Minibinder variants against thioredoxin

The target is thioredoxin from Bacillota.

Target sequence: MAVQHFNQASFNDAISNNKVVLVDFWATWCGPCRMLAPVIEQLGAQYEGKVVVGKVDTDEQPALAMQFGIMSIPTVILFKDGKEVERKVGVMPAQAYTQMLDAAL

Starting binder sequence: DNEYEEKEYEIEGYTLSFITLRKDEGRRVYQFIFKWKGVPIILLIREGKPLEVFYFRGAKFTEKDKKELEKLADKIEPTLEEIVKENQ

The predicted pose of the binder on its target:
């Protein structure tokens, strides 16, 4: 499954209907976010059928950013059974995310 | 090897998390993160480039806060560079 770009409704649907969801909170002005983008795309491909991987543009979706207390970007949040269970602030190598996802599956 | 390790360093009374990232545009990137005045601050060192400081644009830093952060970053940069060398 390709990486989804969430709004409020599609975000709600994703975490309600899928056991494991990974969400990248980002913005176009954020250099570190651009460094992370290829890693997020890789995860979307690697975990197709197992994890829903999505992105939230914090400028377009400020309510979602506020809801989850985003104080730095990029921030990647892991949801399991509709609940936040872990977050990573800053740029991480793919291995940090795959270890986290594999443990959640 | 694809494994990575997060490390912590104590510098100027702050706890900084550290990670070596894969190359970006042919340059290895080193990232330090610490909380300052309640805001996560990302410090990046790219090979051959000066230290870069990132924080959320919505942080309500005064101009005094921004100057204070700049001075702190300048003060710790030599120590960060030494850590980078130890991890190359």
């Amino acid at each position: 499954m390709a990486v989804q770009h969430f709004n409020q409704a599609s975000f709600n649907d994703a975490i309600s209907n899928n056991k494991v969801v990974l969400v990248d909170f980002w913005a176009t002005w954020c250099g570190p976010c651009r460094m992370l983008a290829p890693v997020i795309e890789q995860l979307g491909a690697q975990y197709e059928g197992k994890v829903v991987v999505g992105k939230v543009d914090t400028d377009e979706q400020p309510a979602l950013a506020m809801q989850f207390g985003i104080m730095s970007i990029p921030t990647v949040i892991l949801f399991k059974d509709g609940k936040e269970v872990e977050r990573k602030v800053g740029v991480m190598p793919a291995q940090a995310y795959t270890q986290m996802l594999d443990a959640a599956l | 090897d694809n494994e990575y390790e997060e490390k912590e360093y104590e510098i100027e009374g702050y706890t900084l998390s550290f990670i070596t990232l894969r190359k970006d545009e042919g340059r290895r990137v080193y990232q330090f993160i610490f909380k300052w005045k309640g805001v996560p601050i990302i410090l990046l060192i790219r090979e051959g480039k000066p230290l870069e400081v990132f924080y959320f644009r919505g942080a309500k830093f005064t101009e005094k806060d921004k100057k204070e952060l700049e001075k702190l970053a300048d003060k710790i940069e030599p120590t960060l560079e030494e850590i980078v060398k130890e991890n190359q």

Nothing here is measured in a lab: the structures are computed, and each effect is judged from the predicted interface.

Design 1 puts P40D into strand 4 of the starting binder, which has no reliable pose from which to read the proline's contacts. The mutant is a better predicted binder and becomes the parent. D40 rests against target S72 and V89. Proline restricts the backbone and lacks an amide hydrogen, so removing it may help the strand settle against the target.

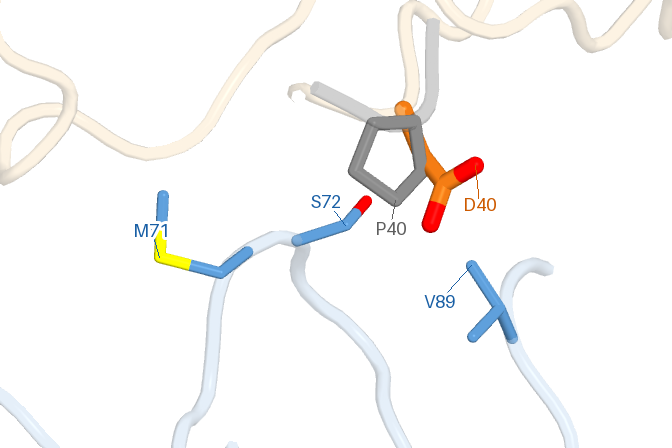
P40D beside target M71, S72 and V89, with the old side chain in gray, the new one in orange and target residues in blue. The close-ups each come from a single predicted structure, whose polar contacts are dashed; a bond that most other predictions lack is treated as absent in the text.

Design 2 combines I19Y in strand 2 with I42Y in strand 4. In the parent, I19 lies against target M92, while I42 only grazes target S72, I73, P74 and G90. The pair ranks far lower and is dropped. The binder can no longer be placed with confidence. Tyrosine may be too large or too polar for one or both sites.

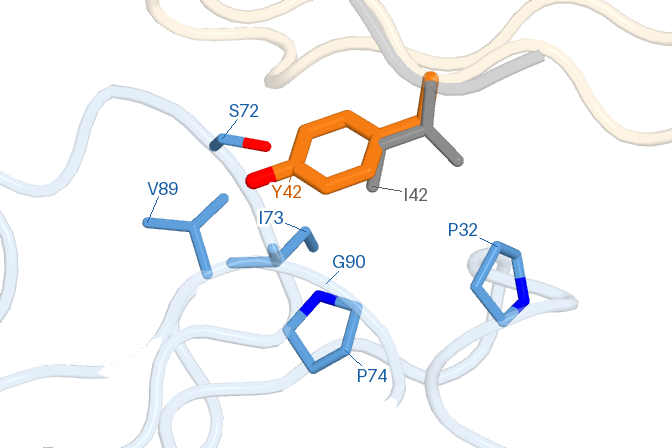
I42Y, overlaid on the parent's pose, with target P32, S72, I73, P74, V89 and G90.

Design 3 makes F54W in strand 5, where the phenylalanine contacts target P32. The calculation favors it, and it is carried forward. W54 spreads across target C30, G31 and P32, and binder L21 picks up target M92. The broader indole ring probably covers more of this patch, where glycine and proline offer a good surface for a flat side chain.

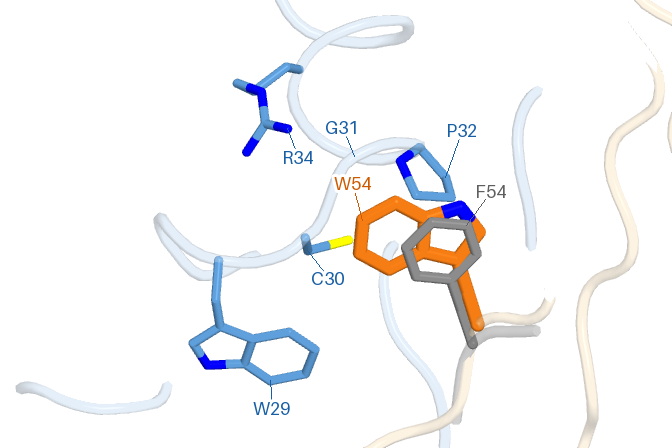
F54W with target W29, C30, G31, P32 and R34.

Design 4 pairs L44F in strand 4 with W54K. Both old residues touch target P32, and W54 also covers C30 and G31. This is a much poorer predicted binder, so the parent stays. No dependable pose remains. Replacing a broad ring with a flexible, charged chain plausibly spoils the nonpolar packing, though crowding by F44 could also contribute.

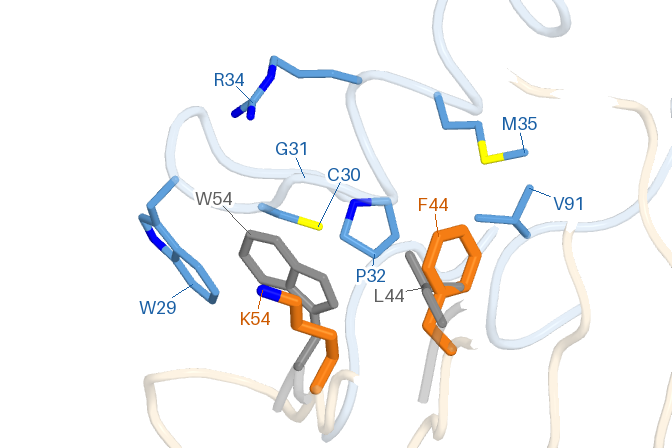
W54K and L44F with target W29, C30, G31, P32, R34, M35 and V91.

Design 5 carries W54F and the loop mutation R57I. The parent's W54 sits over target C30, G31 and P32, and its R57 leans on target W29. The design comes out far behind, without a credible pose, and is discarded. Design 1 has a defined pose and differs only in having arginine at 57, which implicates R57I. A short, branched side chain may be unable to lie along the target's tryptophan as arginine does.

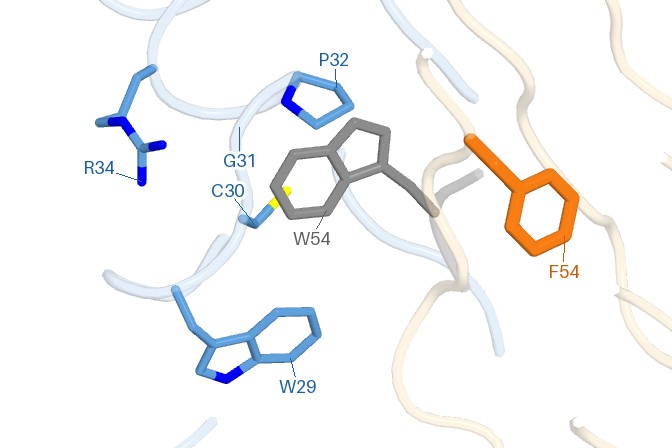
W54F, superimposed on the parent's pose, near target W29, C30, G31, P32 and R34.

Design 6 introduces D24Y at a loop position with no consistent target contact. It ranks about level with the parent and is not kept. Y24 reaches target M35, as do binder L44 and R46, and binder V39 meets target M71. These added contacts bring no clear predicted benefit, and the pose does not show why.

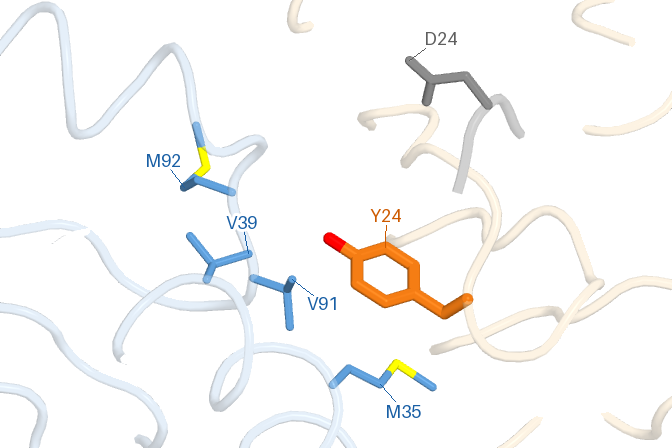
D24Y, with the parent laid onto the new pose, near target M35, V39, V91 and M92.

Design 7 makes L21F in strand 2, where the leucine nestles against target V91 and M92. The calculation disfavors it, and leucine stays. F21 keeps both contacts and adds target P93, while binder Y4 gains a hydrogen bond to target Q99 and binder R46 meets target M35. However, binder I19 loses target P93 and binder D40 loses target V89. The ring may win its place by displacing better-fitting neighbors.

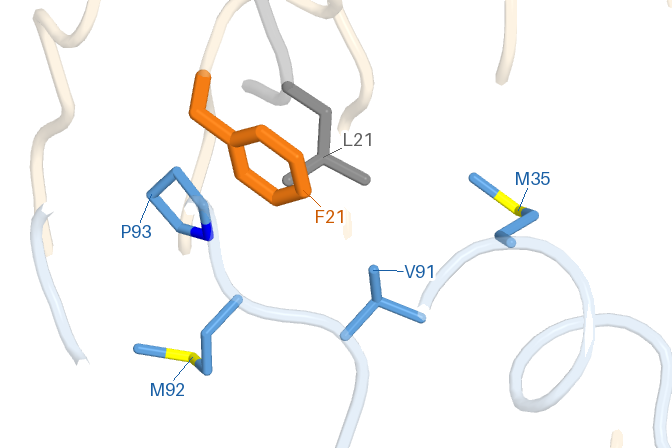
L21F with target M35, V91, M92 and P93.

Design 8 has two loop mutations, E3N and R22P. E3 just brushes target Q95, and R22 has no regular partner on the target. This one comes out ahead in the prediction and is the new parent. N3 sits against target Q95 and forms a hydrogen bond with it involving the backbone, and binder D24 now touches target M35. P22 stays off the target but might stiffen its loop. Either mutation could account for the gain.

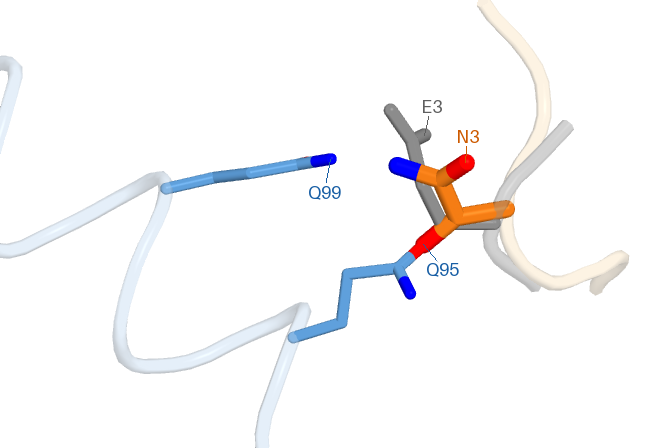
E3N with target Q95 and Q99.

Design 9 tries L21M, again replacing the leucine that contacts target V91 and M92. It ranks far lower and is set aside. M21 touches the same residues, so the contacts do not explain the drop. Together with L21F, the result suggests that leucine's compact, branched shape matters here beyond simple hydrophobicity.

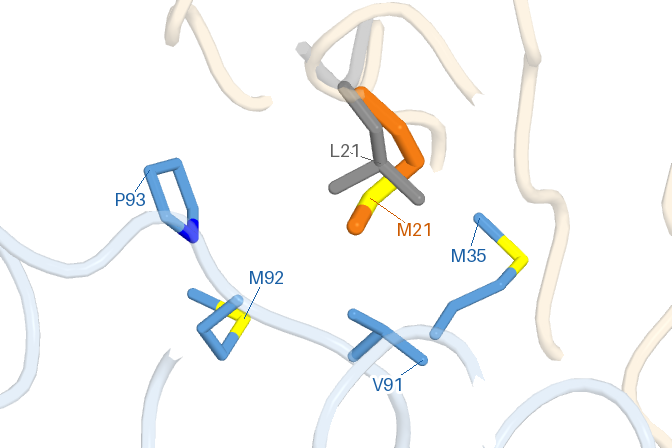
L21M with target M35, V91, M92 and P93.

Design 10 changes adjacent loop residues with N3Y and Y4W. N3 has its hydrogen bond and packing with target Q95, and Y4 lies across target M92, P93, Q95 and A96. The result is a poorer predicted binder, and neither mutation is retained. W4 covers the same residues, but Y3 loses the hydrogen bond and only skims Q95. That loss, or a less comfortable fit of the indole, may outweigh gains elsewhere: binder V39 on target M71, binder W54 on target W29, and a backbone hydrogen bond between binder D40 and target S72.

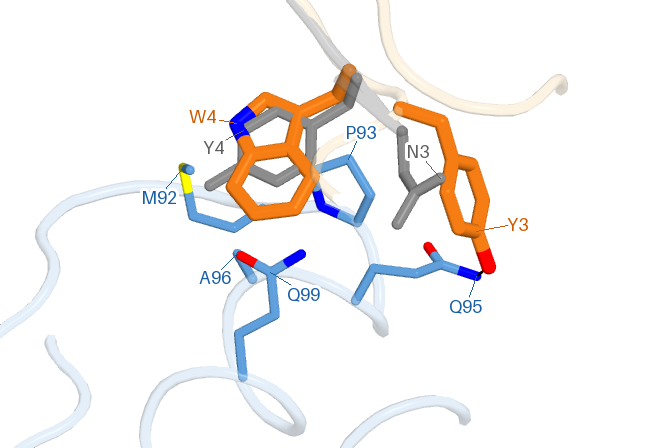
Y4W and N3Y with target M92, P93, Q95, A96 and Q99.

Design 11 joins W54V to the loop mutation A59F. W54 spans target C30, G31 and P32, whereas A59 makes no lasting contact. The design falls behind in the prediction, leaving the parent in place. V54 reaches only target P32, and F59 finds target M71. The smaller footprint at 54 is the likely cost, although the mutations are not tested separately.

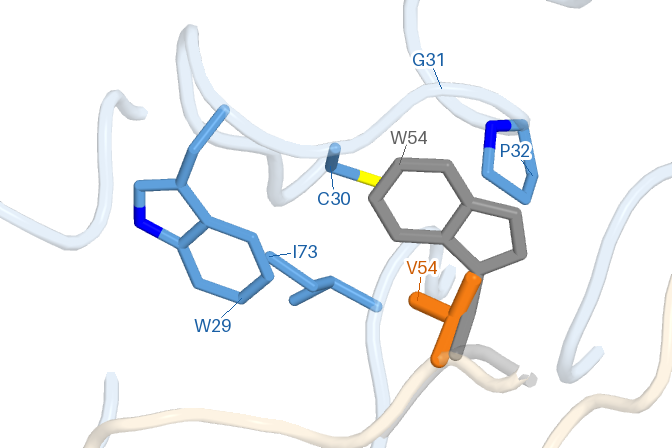
W54V with target W29, C30, G31, P32 and I73.

Design 12 makes L44M and R57K. In this parent L44 lightly touches target P32 and M35, and R57 rests on target W29. The calculation has no real preference, so the parent is unchanged. M44 sits more closely on P32 and M35, K57 keeps W29, and binder L21 gains target M35. Both mutations preserve the character of the side chain, nonpolar at 44 and long and positive at 57, which may be why they are tolerated.

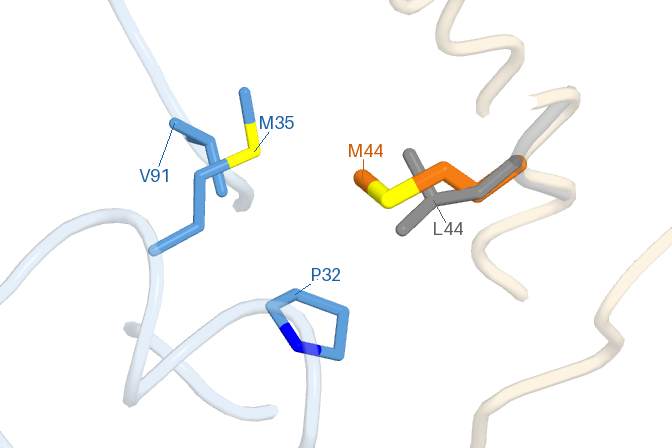
L44M with target P32, M35 and V91.

Design 13 combines R46I in strand 4 with the loop mutation F56G. R46 makes only glancing contact with target M35, while F56 lies among target W29, T58, I70, M71, S72 and I73. The design ranks higher and takes over as parent. I46 presses against M35, and G56 forms a backbone-to-backbone hydrogen bond with M71. Binder V39 gains target M71, binder I42 gains target G90, and binder D40 trades packing on target S72 for a backbone hydrogen bond to it. Removing the ring may let the two backbones approach, and isoleucine is a natural partner for methionine, but the credit cannot be divided.

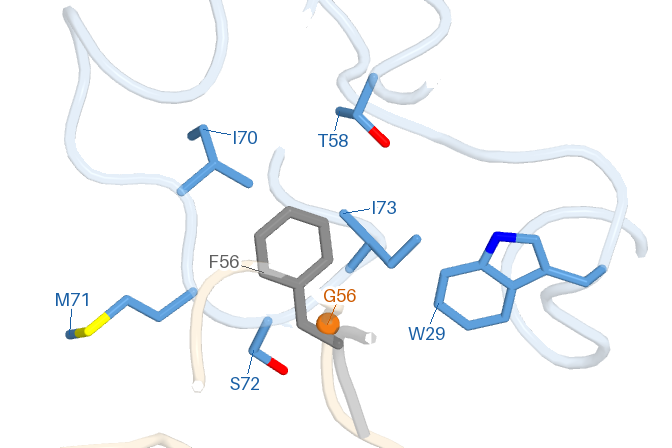
F56G with target W29, T58, I70, M71, S72 and I73.

Design 14 places D74K in the binder's first helix, where the aspartate has no stable contact with the target. It comes out about even in the prediction and is not adopted. K74 is also clear of the target, probably the reason the charge reversal matters little. Binder R57 does lose its packing against target D59, at no evident cost.

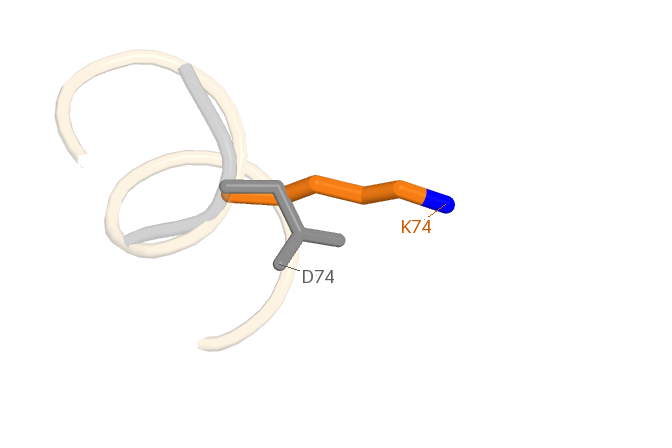
D74K, with no target residue near enough to draw.

Design 15 makes D24M and D40W. D24 touches target M35, and D40 has the backbone hydrogen bond to target S72 and lies against target V89. The calculation strongly disfavors the pair, and the parent stands. There is no trustworthy pose to inspect. Since position 24 accepts tyrosine in an earlier parent, the bulky tryptophan at 40 is the likelier cause.

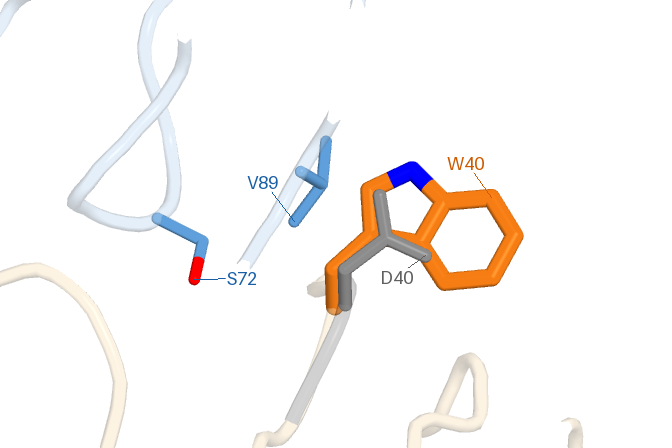
D40W with target S72 and V89.

Design 16 applies G56L to the glycine whose backbone bonds to that of target M71. It is a far poorer predicted binder and is not taken forward. L56 contacts target M71 and I73, but the hydrogen bond is gone. Binder I33 gains target V89, while binder V39, I42 and R57 lose their packing on target M71, G90 and D59, respectively. A side chain here seems to prop the backbones apart.

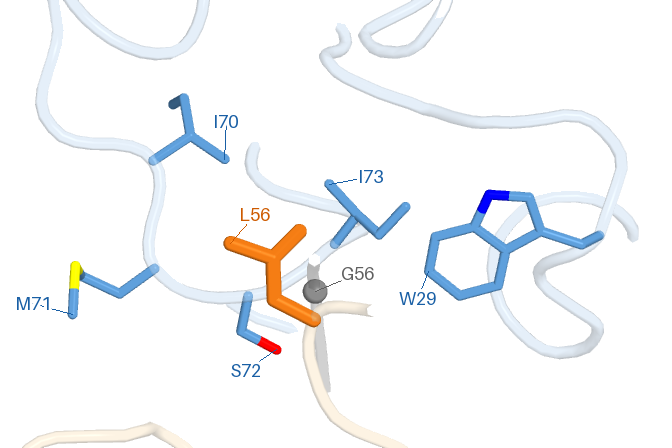
G56L with target W29, I70, M71, S72 and I73.

Design 17 makes G56Y, replacing the same backbone partner of target M71. It ranks lower, so glycine remains. Y56 recovers the contacts phenylalanine had with target W29, T58 and I70 through I73, and binder I33 again meets target V89. The M71 hydrogen bond disappears, binder I42 leaves target G90, and binder R57 loses both packing and a salt bridge with target D59. The ring's wider coverage may compensate better than leucine does, without matching the close approach that glycine allows.

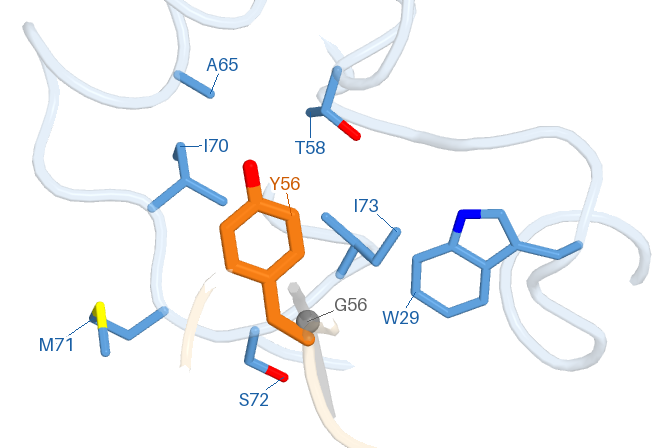
G56Y with target W29, T58, A65, I70, M71, S72 and I73.

Design 18 couples I42V with A59L. I42 sits on target G90, and A59 is just within reach of target M71. The design lands far behind in the prediction and is dropped. V42 only grazes target S72 and G90, L59 settles against M71, and binder R57 loses its packing on target D59. Valine may be too short to fill the space over G90, or leucine may shift the loop carrying R57.

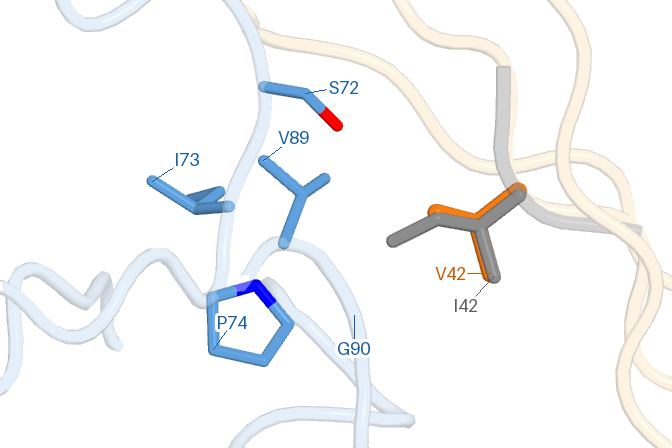
I42V with target S72, I73, P74, V89 and G90.

The best design overall is design 13, which carries E3N, R22P, P40D, R46I, F54W and F56G. It ranks far higher than the start, and its interface is predicted with confidence.

Final binder sequence: DNNYEEKEYEIEGYTLSFITLPKDEGRRVYQFIFKWKGVDIILLIIEGKPLEVWYGRGAKFTEKDKKELEKLADKIEPTLEEIVKENQ

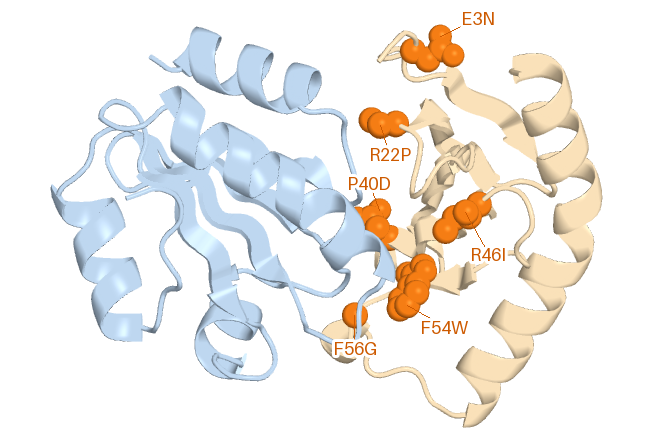
The final complex, with the target in pale blue, the binder in pale orange and side chains that differ from the start as orange spheres.

The predictions favor a binder that lays well-fitted nonpolar side chains over two patches of thioredoxin. On the target's W29 to M35 stretch, they prefer tryptophan at binder position 54, accept leucine or methionine at 44, and place binder D24, V29 and I46 around target M35. On the target's V89 to A96 stretch, binder Y4, I19, L21 and I42 supply packing, and binder Q31 hydrogen bonds to the backbone of target V91. Leucine at 21 is preferred to both phenylalanine and methionine.

Alongside these patches, the predictions favor backbone hydrogen bonds to target M71 and S72, with glycine at binder position 56 and aspartate at 40. Binder position 57 suits a long, positive side chain that lies on target W29 and, as arginine, pairs with target D59. The choices to avoid in the binder are proline at 40 and bulk at 56. Judging from paired mutations, and so with less certainty, the predictions also argue against tryptophan at 40, tyrosine at 19 or 42, valine at 42, valine or lysine at 54, and isoleucine at 57. Extra contacts alone are not reliably rewarded, especially when they displace existing packing or hydrogen bonds.